Fitting a minibinder to an Acinetobacter DUF2384 protein

How do you cover a patch of helical surface where small, greasy side chains lie among long, positively charged ones? Alanine, valine and leucine offer little to hydrogen-bond with, so a partner has to match their shape while also accommodating the lysines and arginine nearby. That was the problem posed by a site on the DUF2384 domain-containing protein from Acinetobacter. All the structures and binding effects described here were predicted by computer, and none was measured in a laboratory.

The target had this sequence: MRVIEQMTNSEKVLAKAVLTAAQKIGLTHDQLAMILDINLSITNIDCCRFSLRQKEVALKLIRITVAVDTLSGGNISTIQHFMKYPNKITKGIPLDQIQNISELETVLQFVEGLQAKS

The starting design, an 88-residue minibinder, had this one: MSKYLEKLKELKELVKELSEKYPFIKRILLLPDSDDPNTAFIIFETKSGEILYFDARFTENPSSEEDFKTPEDFIKKIDEYLEEYEKR

In silico complex, binder last:
């Protein structure tokens, strides 16, 4: 079966979505590639086929972005300020924390928790 | 700026109505593109854990299968897909 070896329309949309998410929260292309464990020599992430693990990480980044976007009313400056400002609850800078797999989940749980109460 | 917010509000309302029609949907992620107010992504997580992905570019002159004139046209395509998906 070749399903996971060919880029379907859904795989192309996921790649585009995570690139959009990264831009909105202030991740550089290289930072995103490192988080997804993609070779830095690849110049176009939207041409990459994601493994199951890479899809899971991409979805978490998108979930974080959607939550912060909602809390910020879609304002890019507000989104990026949140990501770059030290957070006393997550005990770090969210933008740095999401680049570490062990801390990515902490940021995700925090922002989705805030969104659920709003 | 205000056209972006109006389109986003319309999409959110249509997506909510669509999701109420399909109880197998667990989570919906609507990711608008702030740099391109005419692009949006919708991601559905099903209760079984399967992920469905849709994108749109809104334009007066649709030229590809991802192009739509209105949010309603985009939602109609998703609705058709979800009807067939439910039949699996």
């Amino acid at each position: 079966m070749r399903v996971i070896e060919q880029m379907t329309n859904s795989e192309k949309v996921l790649a585009k979505a995570v690139l959009t998410a990264a831009q909105k929260i202030g991740l550089t292309h290289d930072q995103l590639a490192m988080i997804l464990d993609i070779n830095l020599s690849i110049t176009n992430i939207d041409c990459c086929r994601f493994s199951l693990r890479q899809k899971e990480v991409a979805l978490k980044l998108i979930r974080i972005t959607v939550a912060v976007d909602t809390l910020s009313g879609g304002n890019i400056s507000t989104i990026q300020h949140f990501m770059k400002y030290p957070n006393k609850i997550t005990k770090g800078i969210p933008l740095d924390q999401i680049q570490n797999i062990s801390e990515l989940e902490t940021v995700l749980q925090f922002v989705e928790g805030l969104q659920a109460k709003s | 700026m205000s056209k972006y917010l109006e389109k986003l509000k319309e999409l959110k309302e249509l997506v909510k109505e669509l999701s109420e029609k399909y109880p197998f949907i667990k989570r919906i992620l609507l990711l608008p593109d702030s740099d391109d107010p005419n692009t949006a992504f919708i991601i559905f997580e099903t209760k079984s854990g399967e992920i469905l992905y849709f994108d749109a570019r809104f334009t007066e002159n649709p030229s590809s299968e991802e192009d739509f004139k209105t949010p309603e046209d985009f939602i109609k395509k998703i609705d058709e897909y979800l009807e067939e998906y439910e039949k699996r």

The binder laid three strands against the target's helices. L29 and L31 reached out from its first strand, F41 and I43 from its second, and I51, Y53 and D55 from its third. Each variant was made from the best design so far, which I will call the template, and was judged against it.

The first variant, L31I, was a poorer predicted binder. In the template, this leucine rested against A17, T20, A21, K24 and V66 of the target. Isoleucine kept T20 and V66 and picked up I62, as did the binder's L29, but it let go of A17, A21 and K24. The two side chains contain the same atoms, with isoleucine branching closer to the backbone, so the loss suggested that shape mattered here.

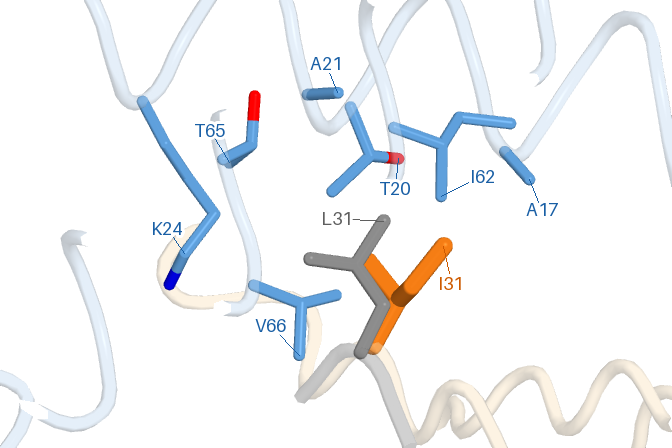
L31I is shown with the old side chain in gray, the new one in orange, and target residues including A17, T20, A21 and V66 in blue. These views use one predicted model apiece and draw its polar contacts as dashes; a bond that most other predictions lack is treated as absent in the text.

With L31F, the modelled interaction also got weaker. Phenylalanine retained all of the leucine's partners and added the target's T65, so the contacts alone did not explain the result. A broad, rigid ring may simply have fitted this space less comfortably.

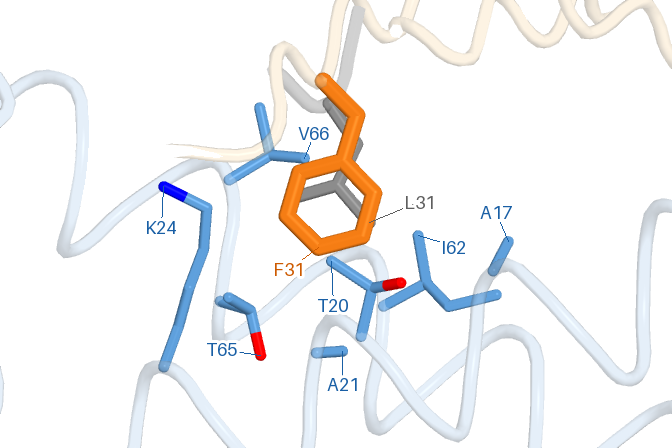
L31F is seen among target residues A17, T20, A21, K24, T65 and V66.

Two residues back along the same strand, L29V was computed to be unfavorable. The leucine had lain against the target's R63 and V66, whereas the shorter valine reached only V66. Arginine has a hydrocarbon stem below its charged tip, and giving up contact with it may have been the cost.

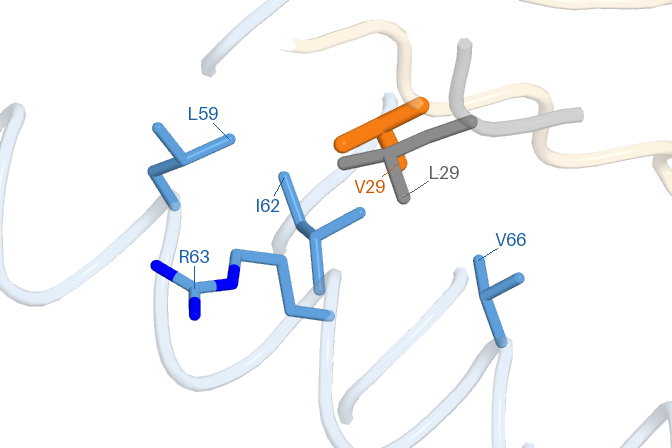
L29V appears beside target residues L59, I62, R63 and V66.

A variant combining L31V and D55E was expected to be a weaker binder. Valine only grazed the target's A17, I62 and V66, where leucine had been well seated. On the third strand, glutamate did what aspartate had done, touching the target's V13 and forming a salt bridge with K16. The lost packing made valine the likelier culprit, though this pairing could not separate the two changes.

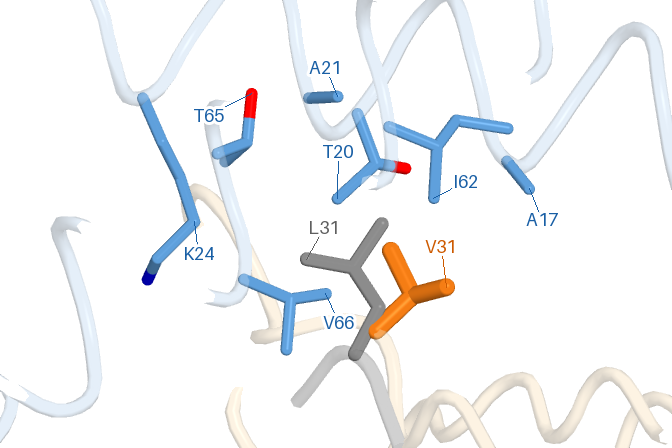
L31V is drawn with target residues including A17, T20, I62 and V66.

On the second strand, F41W made the design less likely to bind, by the model. Phenylalanine had covered K16, A17 and T20 of the target. Tryptophan stayed with K16 and A17 but lost T20, so the larger ring apparently could not lie along the helix in the same way.

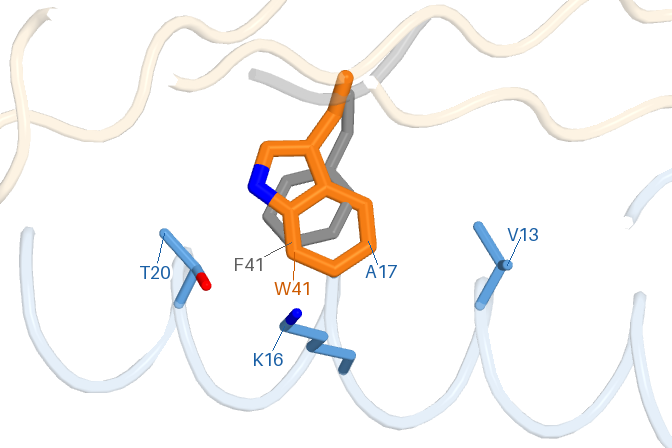
F41W is shown against target residues V13, K16, A17 and T20.

Pairing F41W with E65L likewise gave a poorer predicted binder. This time tryptophan held on to the target's T20 while losing K16 and A17, and the binder's L31 slipped away from the target's A21. Binder position 65, in a loop, made no lasting contact as either glutamate or leucine.

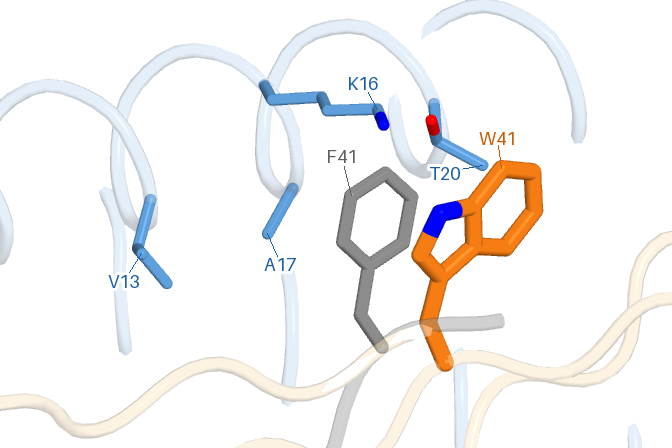
The F41W change in this variant is drawn with target residues V13, K16, A17 and T20.

When F41W came with E66D, the modelled interaction was again weaker. Tryptophan once more met only T20 of the target, and loop position 66 of the binder had no stable partner before or after. In none of these variants did tryptophan reproduce the coverage of phenylalanine, which pointed to the ring as their shared problem.

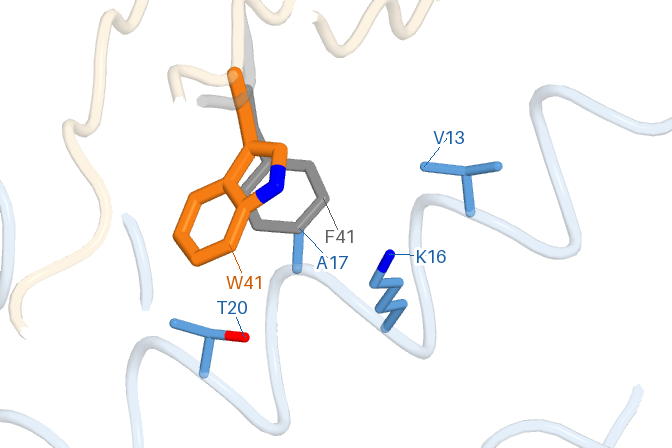
Target residues V13, K16, A17 and T20 accompany this view of F41W.

Together, L29M and F54L were computed to be strongly unfavorable. In the template, L29 leaned on the target's R63 and V66, while F54, on the third strand, just brushed V13. The variant could not be placed reliably on the target, so there were no new contacts to interpret. A more flexible methionine, the loss of a ring that may have supported the binder's fold, or both could have been responsible.

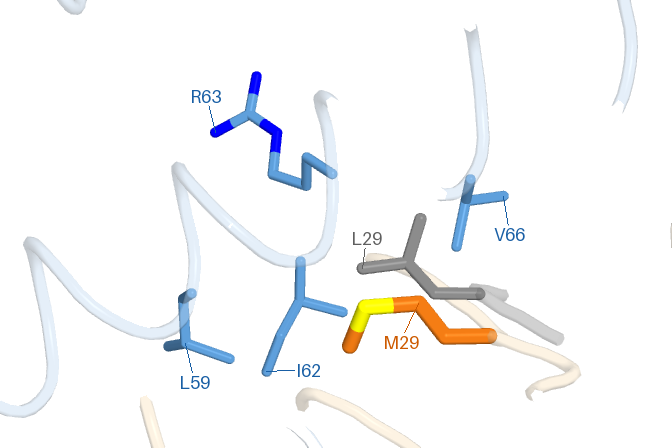
L29M is shown near target residues L59, I62, R63 and V66.

The F41N variant was expected to be a weaker binder. Its position on the target was too uncertain for contacts to be read. Asparagine is small and polar, and it presumably could not replace the flat, nonpolar face that phenylalanine had presented to the target's K16, A17 and T20.

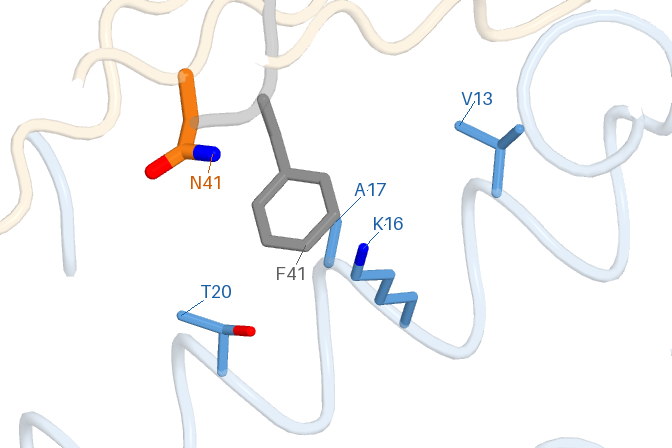
F41N appears with target residues V13, K16, A17 and T20.

With L31A and E65Q, the design was far less likely to bind, by the model. Here too, no dependable arrangement of the complex emerged. Alanine removed most of a side chain that had spanned the target from A17 to V66, while the binder's E65 had held no regular contact. I would suspect the alanine, although it was not tested alone. The starting design was still the template.

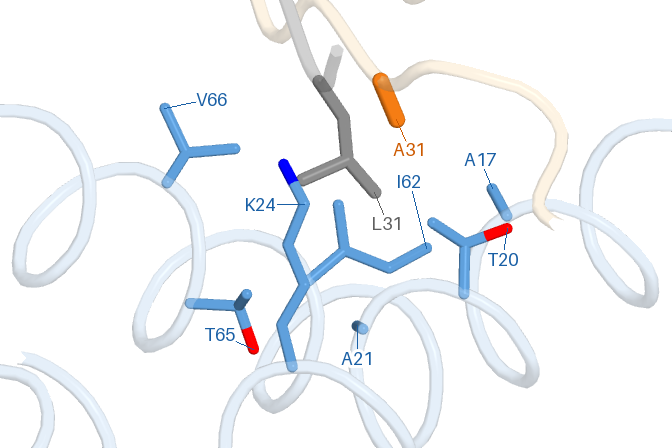
L31A is drawn among target residues including A17, T20, A21, K24 and V66.

A variant combining D55E and Y81Q was a better predicted binder. Glutamate preserved the aspartate's contact with the target's V13 and its salt bridge to K16. Position 81, on the binder's second helix, had no persistent target contact as tyrosine or glutamine, so the contacts at these positions left the gain unexplained. The extra methylene of glutamate might have eased the salt bridge's geometry, but D55E had also been present in a weaker predicted binder, alongside L31V, and neither change could claim the credit alone. Both were carried forward in the new template.

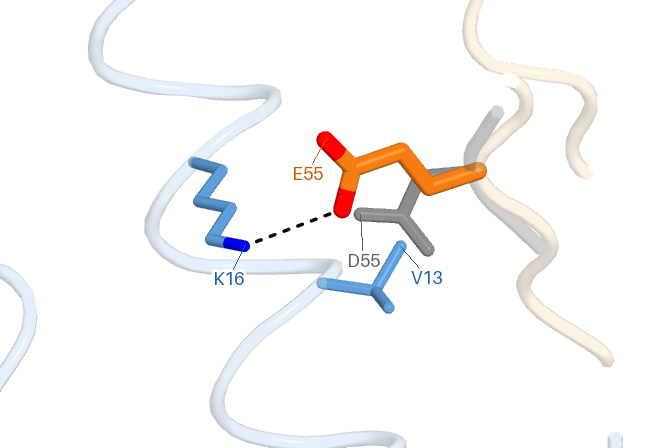
D55E is shown with target residues V13 and K16.

On that template, L31V with F41L made the modelled interaction much weaker. Before these changes, L31 sat against the target's A17, T20, A21, T65 and V66, and F41 covered V13, K16, A17 and T20. Afterward, valine merely skimmed A17, I62 and V66, and the new leucine reached only V13. The binder shifted, so that its P32 lost a backbone hydrogen bond to the target's K24 and met D69, while its I43 parted from the target's I62. Shrinking two central side chains at once seemed to remove the support that held the strands in place.

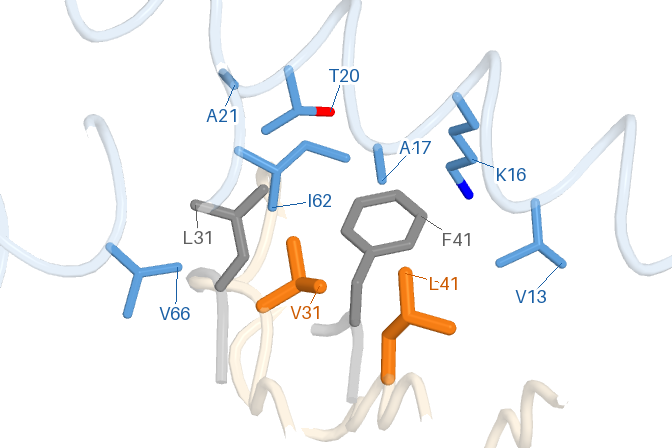
L31V and F41L are seen with target residues V13, K16, A17, T20, A21, I62 and V66.

The combination of L31M and R88Y was computed to be unfavorable. Methionine kept every partner of the leucine and extended to the target's K24 and I62, while position 88, at the binder's tail, engaged nothing consistently in either form. The contacts gave no clear reason for the decline, though holding a flexible methionine still may have carried a cost. As with phenylalanine at position 31, touching more of the target did not ensure a better prediction.

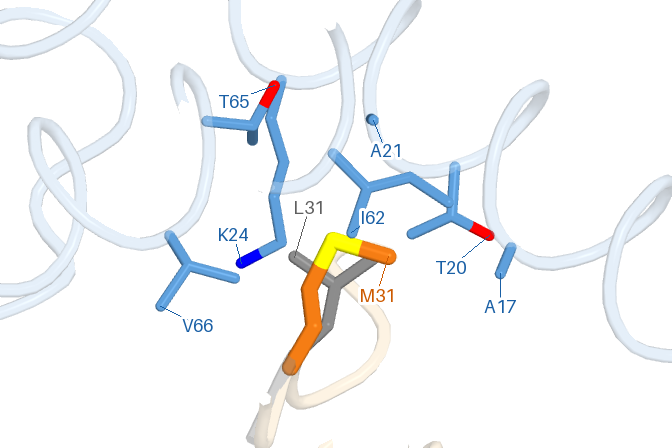
L31M appears among target residues A17, T20, A21, K24, I62, T65 and V66.

Introducing P32Q and F74Y left predicted binding about the same. Position 32, on the first strand, hydrogen-bonded to the target's K24 through its backbone, which glutamine could supply just as proline had. Position 74, on the binder's second helix, formed no lasting contact either way. The binder's L31 regained the target's K24 without evident benefit, and neither change was kept.

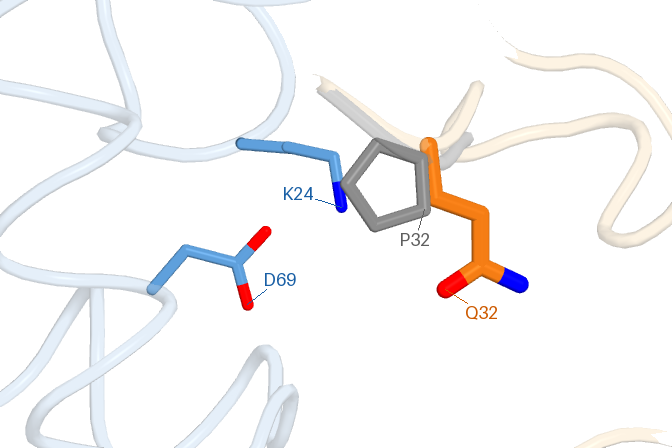
P32Q is drawn beside target residues K24 and D69.

The single change Q81M was computed to be roughly neutral. Methionine reached the target's Q6, whereas glutamine had found no regular partner. A contact outside the main patch apparently added little, and glutamine did not seem uniquely suited to this position, although it remained in the template.

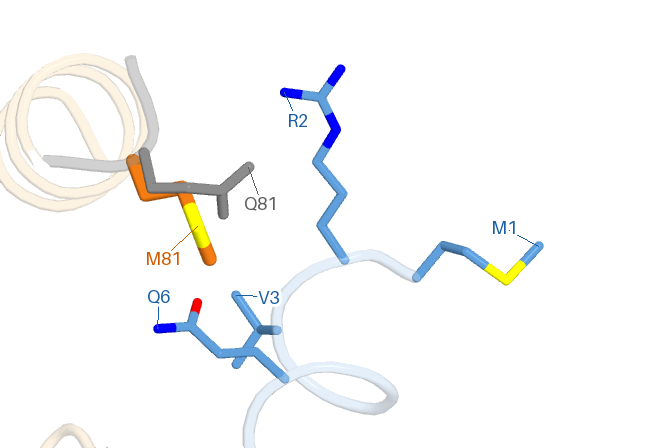
Q81M is shown with target residues M1, R2, V3 and Q6.

On the third strand, Y53P gave a design expected to be a much stronger binder. Proline met the same target residues as tyrosine had, namely S10, V13 and L14. The gains lay elsewhere: the binder's R27 settled back against the target's R63, its E45 met L59, and its I51 reached L14. Proline is often disruptive in a strand, because it restricts the backbone and lacks an amide hydrogen. Here, replacing a bulky aromatic ring with a compact one may have let the surrounding sheet sit closer to the target. The change was kept.

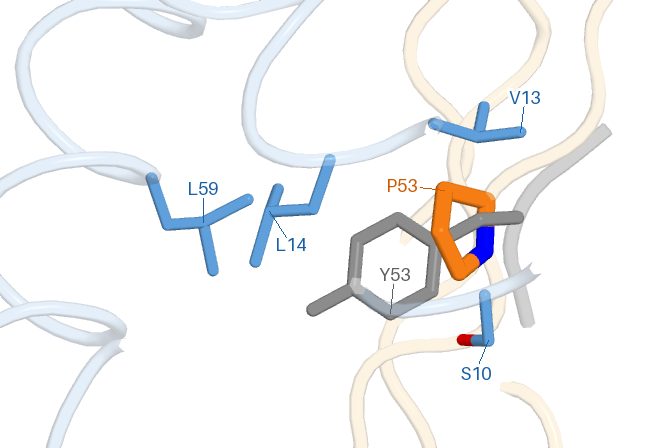
Y53P is seen against target residues S10, V13, L14 and L59.

That variant was the best design overall. It carried Y53P, D55E and Y81Q, its interface was modelled with confidence, and it was a far better predicted binder than the starting design.

Its sequence was: MSKYLEKLKELKELVKELSEKYPFIKRILLLPDSDDPNTAFIIFETKSGEILPFEARFTENPSSEEDFKTPEDFIKKIDEQLEEYEKR

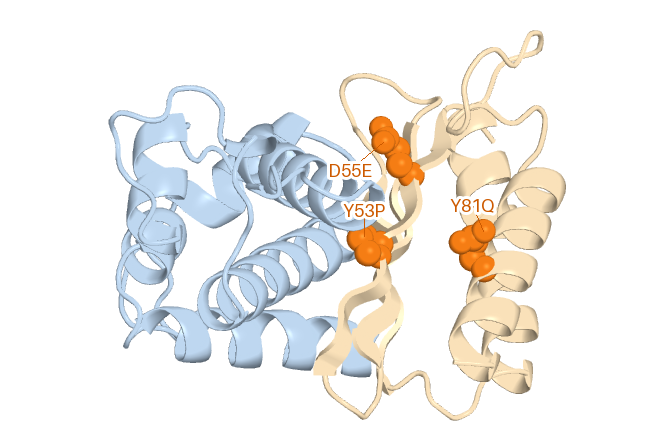
The whole final complex is shown with the target in pale blue, the binder in pale orange, and the side chains that differ from the start as orange spheres.

So what did this target want from a binder? At the center, the predictions favored nonpolar side chains of particular shapes: leucine at binder position 31 against the target's A17, T20, A21, T65 and V66, phenylalanine at 41 along V13, K16, A17 and T20, and leucine at 29 against R63 and V66. The binder's I43 and I51 extended that surface, though neither was varied. The clearest gain came from a compact proline at 53, facing the target's S10, V13 and L14.

Around this center, the favored design had an acidic side chain at 55 paired with the target's K16, a backbone hydrogen bond from position 32 to K24, and a hydrogen bond from the binder's D35 to Q23. Position 32 appeared to accept proline or glutamine, and position 81 glutamine or methionine. The predictions argued against shrinking, enlarging or reshaping the side chains at 29, 31 and 41, since every variant that altered one of them was expected to bind more weakly.